The target was a TF-B3 domain-containing protein from Glycine subgenus Soja, the soybean group, and this sequence may be just one domain of it: MPPLEQQTCGRPVPRLTTRKYVWTTEVTQSMLGASYPLVLPTSVGPYVHACAQHMTILRKHAPALQWNVIVNGEKYITRPWYQFLVDSDFIHGDEISFYFRSYDKVWEMVIRRQKDWEDTDSD

The site lay across several strands and nearby loops, extending to a short helix and an acidic tail at the C-terminus. The binder was a 65-residue helical miniprotein that began without a reliably predicted binding pose: SDDDNFDLLLLLFRQFKAARRAGDKARMAELKAQIIELVKRMEGGQYTPREREAIQKILAKVKAN

Co-folded model of the target and the binder:
Amino acid sequence: MPPLEQQTCGRPVPRLTTRKYVWTTEVTQSMLGASYPLVLPTSVGPYVHACAQHMTILRKHAPALQWNVIVNGEKYITRPWYQFLVDSDFIHGDEISFYFRSYDKVWEMVIRRQKDWEDTDSD
Amino acid sequence: SDDDNFDLLLLLFRQFKAARRAGDKARMAELKAQIIELVKRMEGGQYTPREREAIQKILAKVKAN
Repeated sequence: MPPLEQQTCGRPVPRLTTRKYVWTTEVTQSMLGASYPLVLPTSVGPYVHACAQHMTILRKHAPALQWNVIVNGEKYITRPWYQFLVDSDFIHGDEISFYFRSYDKVWEMVIRRQKDWEDTDSD
Repeated sequence: SDDDNFDLLLLLFRQFKAARRAGDKARMAELKAQIIELVKRMEGGQYTPREREAIQKILAKVKAN
């Protein structure tokens, strides 16, 4: 029973919410142990530029995050990253995937917990 | 959405494994058909490389049974 993402009645719905996968960060033990910044992969740079170094990040069932990207040679999310990990009870092996909507320059976050991956691997 | 489809796939696969453990062949066949149809609908979606791998693993496992 697939959910309907858009509802239409005789008119095409614009594809205003099409998103592009950008990158995934795995939560590591070291990230959980200390307040380290998240270093963004080089490939994320054009998307950071497109959103003027400010990421509005939509989440299911939670308020959006507002993260500023610090640029100093590389690109970082500093204090908000560690606080987010602690507040959300992540563990090593959880994954956080980021998508970008070029239409409105808004990000979407998808979280896959370690147990989701265990389900896919088990018989 | 693509996220909802992946979540549904995981749910269906959990149910398939439970049906297999219970020996419920009719339920297994029903869930296999639903999983195959769902994966076909997911082919145009935006998934991470790991999600794409998981989709193929699940599909292979249900087809093997």

Every structure and binding outcome here was computed, and nothing was measured.

## Variant 1: F13M

Introduced into the starting design, F13M produced no net change in predicted binding. The binder's Met13, in helix 1, only grazed target Asp119, and the starting design offered no dependable pose to compare it with. The starting sequence remained the working design.

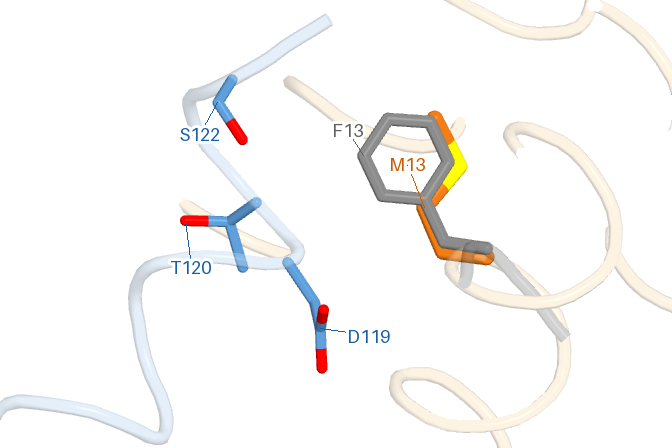
F13M beside target Asp119, Thr120 and Ser122, with the old side chain gray, the new one orange and target residues blue. Only one of the repeated predictions is pictured each time, with dashes for its possible hydrogen bonds; some don't hold up in repeat predictions, and the text doesn't count them.

## Variant 2: D2P

With the starting design as the baseline, D2P raised predicted affinity. The binder now settled into a pose, with its Pro2 brushing target Arg19. So light a contact hardly explained the gain. Proline often suits the first turn of a helix, so it may have helped by ordering the start of helix 1. D2P was carried forward.

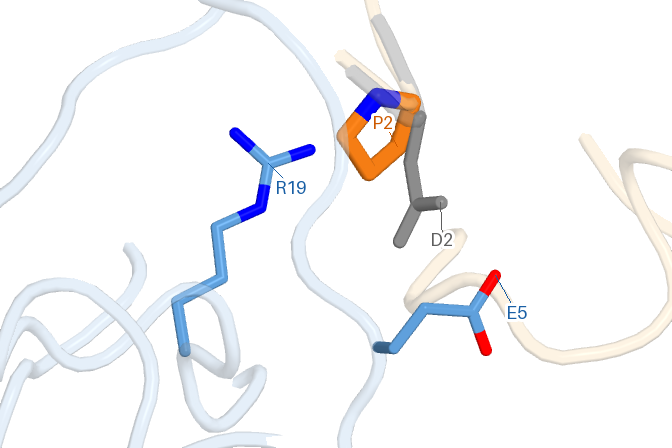
D2P with target Glu5 and Arg19.

## Variant 3: F13M with Pro2 present

The binder with F13M was predicted to bind more avidly than the working design. Its Phe13 had skimmed target Asp119, Thr120 and Ser122, whereas Met13 skimmed only Asp119.

The larger changes were nearby. Binder Leu10 came to rest on target Asp119, and binder Lys17 traded its hydrogen bond to target Ser122 for bonds to the backbone of Glu118 and Asp121. Binder Arg20 and Lys61 lost hydrogen bonds to the tail's backbone. Flexible methionine may have let the tail settle better than a rigid ring did, an advantage that perhaps only counted once the binder had a pose. F13M was kept.

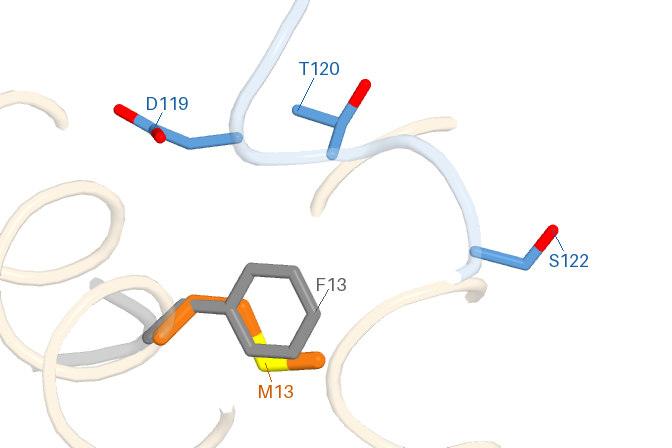
F13M with target Asp119, Thr120 and Ser122.

## Variant 4: M13D

With M13D, binding was expected to decrease relative to the working design. The binder's Asp13 made no lasting contact, and its Leu10 and Arg14 no longer lay against target Asp119. Binder Lys17 exchanged the target's Glu118 backbone for Ser122, while binder Asp3 gained a backbone hydrogen bond to target Arg112. A carboxylate this close to an acidic tail probably repelled it, which neutral methionine would not do.

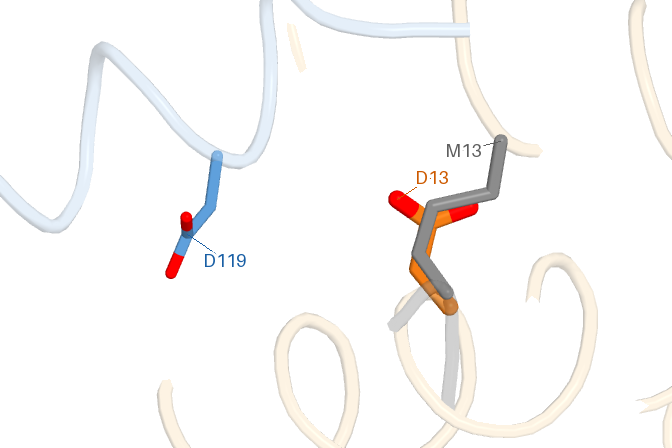
M13D with target Asp119.

## Variant 5: R50F

R50F produced a large loss in predicted binding. The binder's Arg50, in helix 3, had formed a salt bridge with target Glu95 and packed against both it and Trp117. With phenylalanine, no reliable pose remained. Arginine can pair with an acid while lying against an aromatic ring, and phenylalanine could presumably offer only the packing.

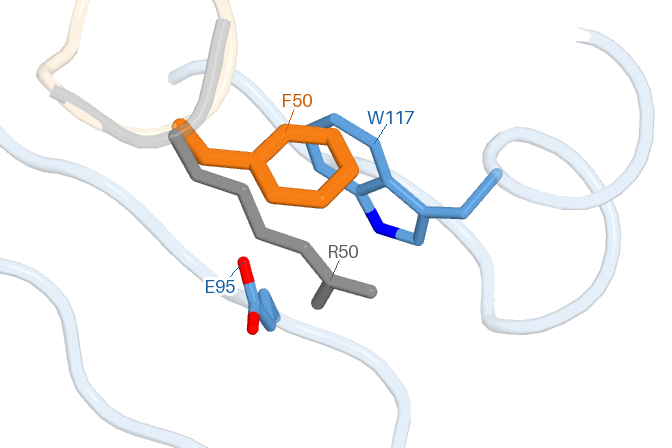
R50F, with the variant laid onto the earlier design's pose, beside target Glu95 and Trp117.

## Variant 6: Q46K

Against the working design, Q46K sharply lowered predicted affinity. The binder's Gln46, in the loop before helix 3, had rested on target Arg19 and Tyr99 and used its backbone to hydrogen-bond with Arg19. The lysine variant could not be placed with confidence. A positive charge beside the target's Arg19 and Lys20 was a plausible cause.

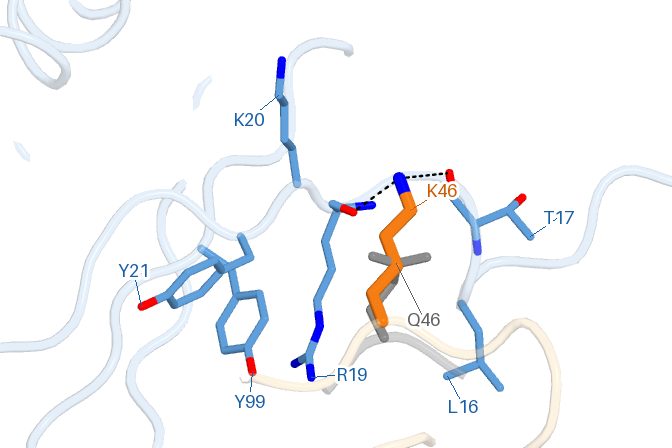
Q46K with target residues including Arg19, Lys20, Tyr21 and Tyr99.

## Variant 7: P49D

The binder with P49D was expected to bind less avidly than the working design. Its Pro49, at the start of helix 3, had sat against target Tyr21, but Asp49 found no steady partner. Binder Gln46 also lost its hold on target Arg19, and binder Lys17 left target Asp123. Proline rings pack well on aromatic faces, and losing that fit probably loosened the adjoining loop.

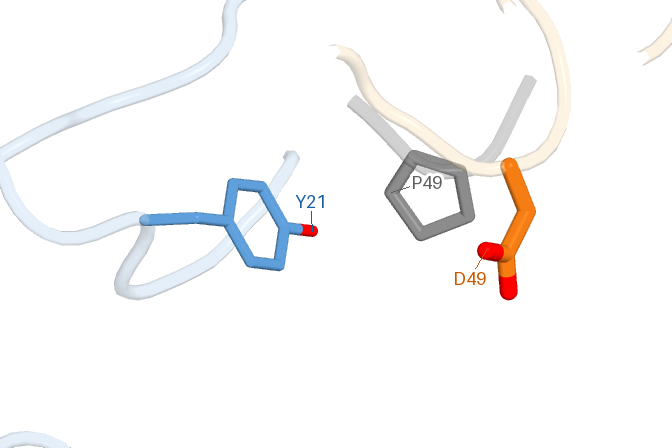
P49D with target Tyr21.

## Variant 8: Q46I

Predicted binding decreased with Q46I. The binder's Ile46 still packed on target Tyr99 but lost glutamine's packing and backbone hydrogen bond with target Arg19. The hydrogen bonds from binder Glu51 and the Thr48 backbone to Tyr99 disappeared too, as did binder Lys17's contact with target Asp123. Together with Q46K, this suggested that the loop suited a neutral, polar side chain without branching near the backbone.

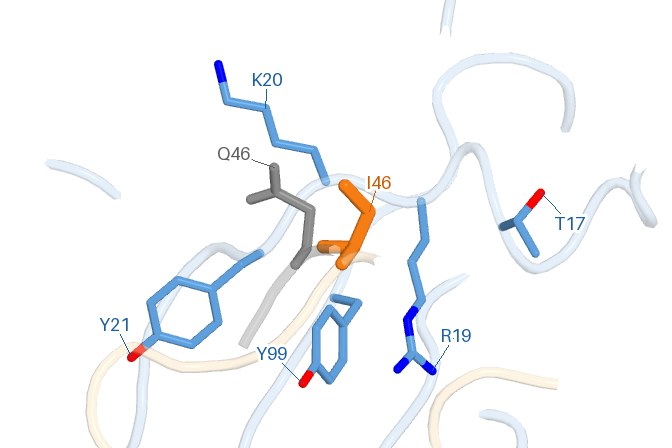
Q46I with target residues including Arg19, Tyr21 and Tyr99.

## Variant 9: T48S

Introduced into the working design, T48S produced a large gain in predicted binding. Like threonine, the binder's Ser48 packed on target Tyr21 and hydrogen-bonded to target Tyr99 through its backbone. Next door, binder Gln46 gained a hydrogen bond to the Tyr21 backbone, although binder Arg20 lost a salt bridge with target Asp123.

Removing a methyl group may have let the loop sit more snugly on the strands, while keeping a hydroxyl able to cap helix 3. T48S joined D2P and F13M in the working design.

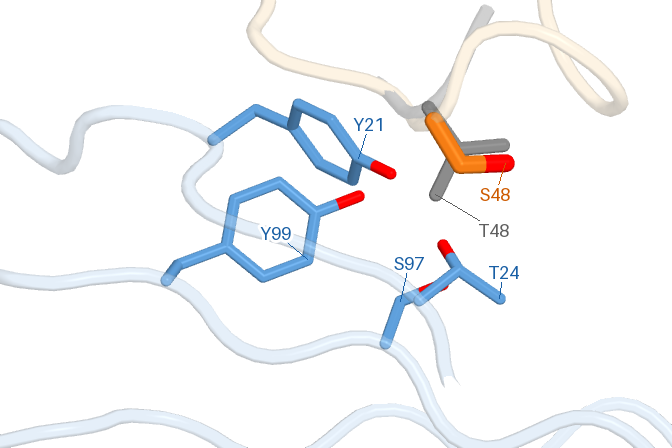
T48S with target Tyr21, Thr24, Ser97 and Tyr99.

## Variant 10: Y47V

From this new baseline, Y47V lowered predicted affinity. Both tyrosine and valine at this binder loop position made only glancing contact with target Tyr21 and Tyr99, and binder Arg20 even regained its salt bridge with target Asp123. The contacts did not explain the loss, though tyrosine may have supported the loop's shape.

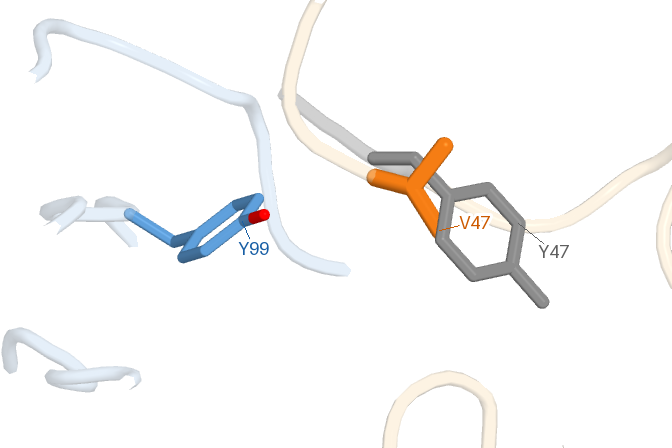
Y47V with target Tyr99.

## Variant 11: K57R

The binder with K57R was predicted to bind about as avidly as the working design. In helix 3, its Lys57 had made a salt bridge with target Asp121, while Arg57 hydrogen-bonded to target Thr120. One polar contact apparently made up for the other, and lysine stayed.

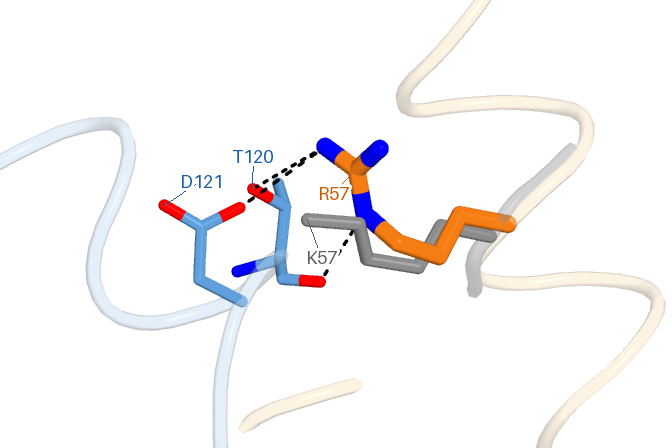
K57R with target Thr120 and Asp121.

## Variant 12: P2V

With P2V, binding was expected to fall far below that of the working design. The binder's Pro2 had by now been packing on target Arg19, but Val2 lay against target Leu58, Arg59 and Glu108. Binder Asp3 moved away from target Val110 and Glu108 and packed on Arg19. The N-terminus had shifted, and its new contacts did not compensate. Since both aspartate and valine fared worse than proline, its backbone restraint seemed the likely benefit.

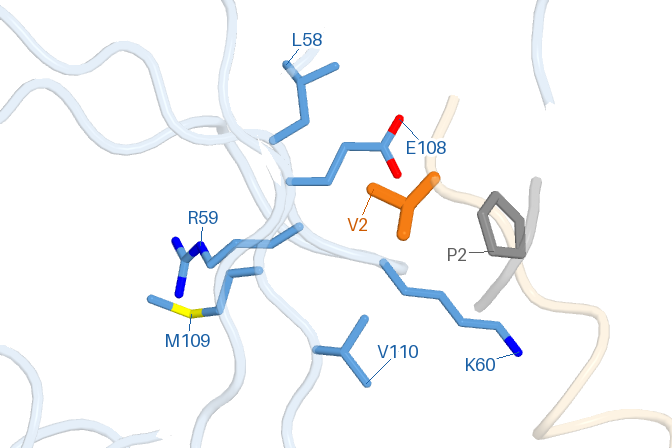
P2V, with the old binder laid onto the new pose, beside target residues including Leu58, Arg59 and Glu108.

## Variant 13: E51L

E51L produced a large loss in predicted binding. From helix 3, the binder's Glu51 had hydrogen-bonded to target Tyr99, formed a salt bridge with target Arg112 and packed on target Trp117. Leucine left the binder without a dependable pose. Although similar in size, it could not satisfy the tyrosine hydroxyl or the arginine's charge, which probably accounted for the loss.

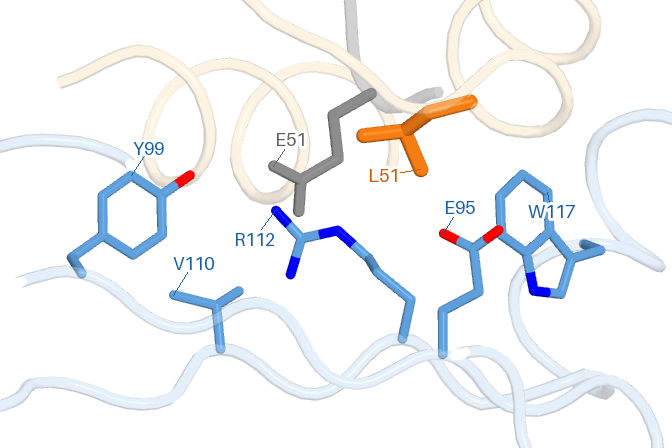
E51L with target residues including Tyr99, Arg112 and Trp117.

## Variant 14: R21N

R21N kept predicted affinity near baseline. The binder's Arg21, in helix 1, had only just reached target Asp123, and Asn21 made no consistent contact. Binder Leu10 and Lys17 lost packing on target Asp119 and Ser122, respectively, at little apparent cost. The position seemed peripheral, and the edit was not kept.

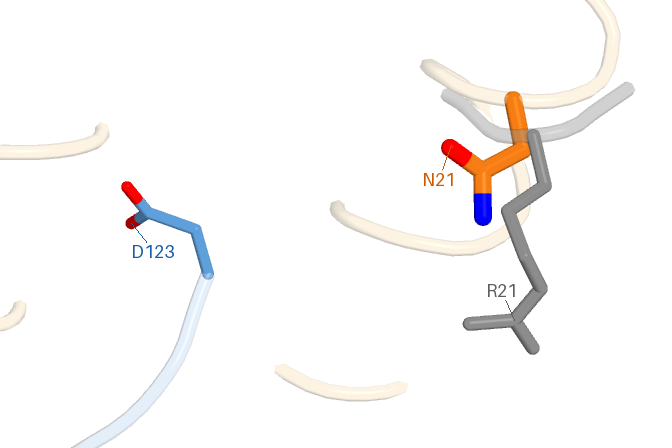
R21N with target Asp123.

## Variant 15: D3W

The binder with D3W was expected to bind far less avidly than the working design. Its Asp3, early in helix 1, had paired with target Arg19 and packed on Val110, despite lying near the like charge of target Glu108. Trp3 packed on target Arg59, Lys60, Glu108 and Val110 and hydrogen-bonded to Glu108, but the salt bridge was gone. Binder Lys17 also stopped packing on target Ser122. Broader contact seemed a poor substitute for the charge pair.

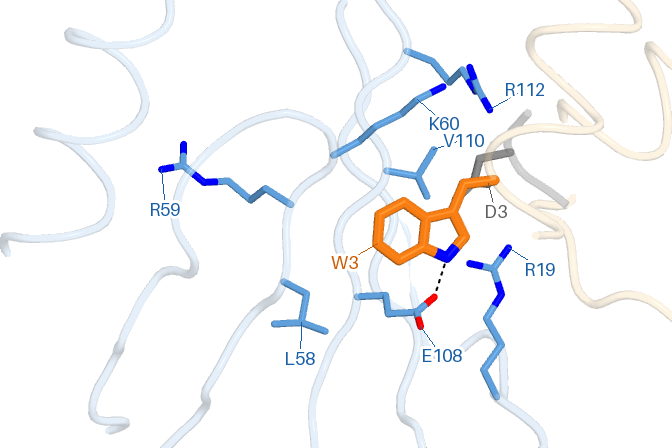
D3W with target residues including Arg19, Lys60, Glu108 and Val110.

## Variant 16: I58Q

With I58Q, binding was expected to stay level with the working design. The binder's Gln58, in helix 3, kept isoleucine's packing on target Thr120 and added a hydrogen bond to its backbone. However, binder Leu10, Lys17 and Glu51 lost packing on target Asp119, Ser122 and Trp117, respectively. These changes may have cancelled out, and isoleucine stayed.

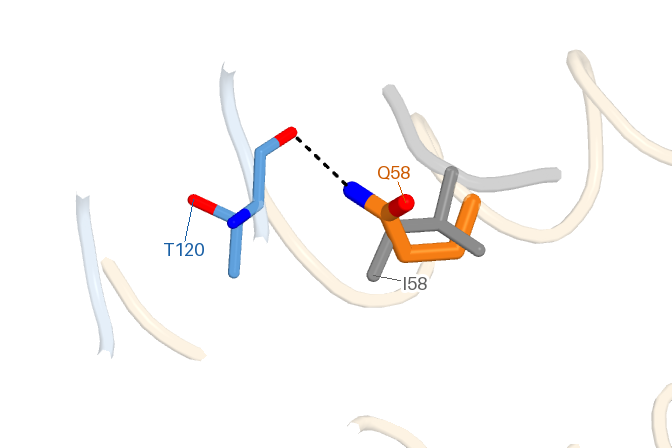
I58Q with target Thr120.

## Variant 17: D3E

Introduced into the working design, D3E produced a loss in predicted binding. The binder's Glu3 packed on target Lys60 and Val110 and, like tryptophan, failed to keep the salt bridge with target Arg19. Because the charge was unchanged, aspartate's shorter reach probably mattered for placing the carboxylate.

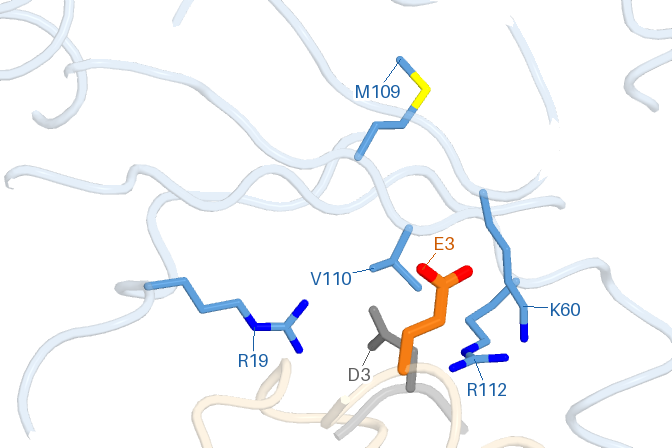
D3E with target residues including Arg19, Lys60 and Val110.

## The final design and what the target favored

The best design combined D2P, F13M and T48S, with a confidently modelled interface and far better predicted binding than the start: SPDDNFDLLLLLMRQFKAARRAGDKARMAELKAQIIELVKRMEGGQYSPREREAIQKILAKVKAN

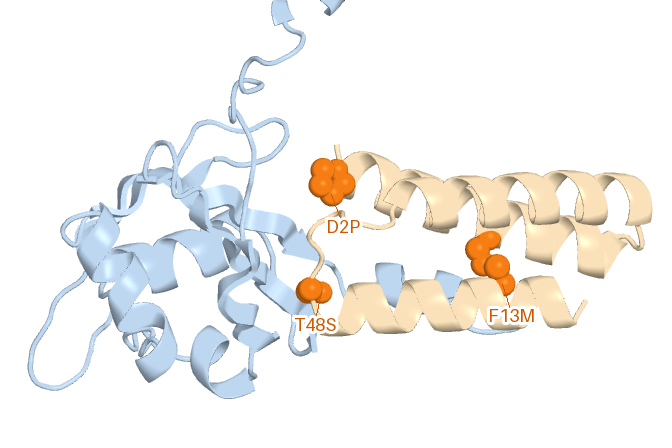
The whole final complex, with the target pale blue, the binder pale orange and the side chains that differ from the start as orange spheres.

The predictions favored a precise fit from the binder's loop and the start of helix 3. That meant neutral, polar Gln46 beside target Arg19, small Ser48 and ring-shaped Pro49 on target Tyr21, and Tyr47 retained despite its slight contact. Binder Arg50 and Glu51 supplied opposite charges for target Glu95 and Arg112, with both resting on target Trp117.

At the start of helix 1, the predictions favored rigid Pro2 and short, acidic Asp3 against target Arg19. Binder Asp4 and Asp7 paired with target Lys60, and Asp7 also with Arg112, though neither was varied. Near the target's acidic end, neutral, flexible Met13 did best, alongside binder Arg14, Lys17 and Lys57 as polar partners. Binder positions 21, 57 and 58 tolerated the substitutions tried.

The predictions argued against hydrophobic replacements for the binder's Arg50 and Glu51, an acid at 13 or 49, a positive charge at 46, and longer side chains at 3. Beta-branched residues also fared worse at binder positions 2, 46, 47 and 48.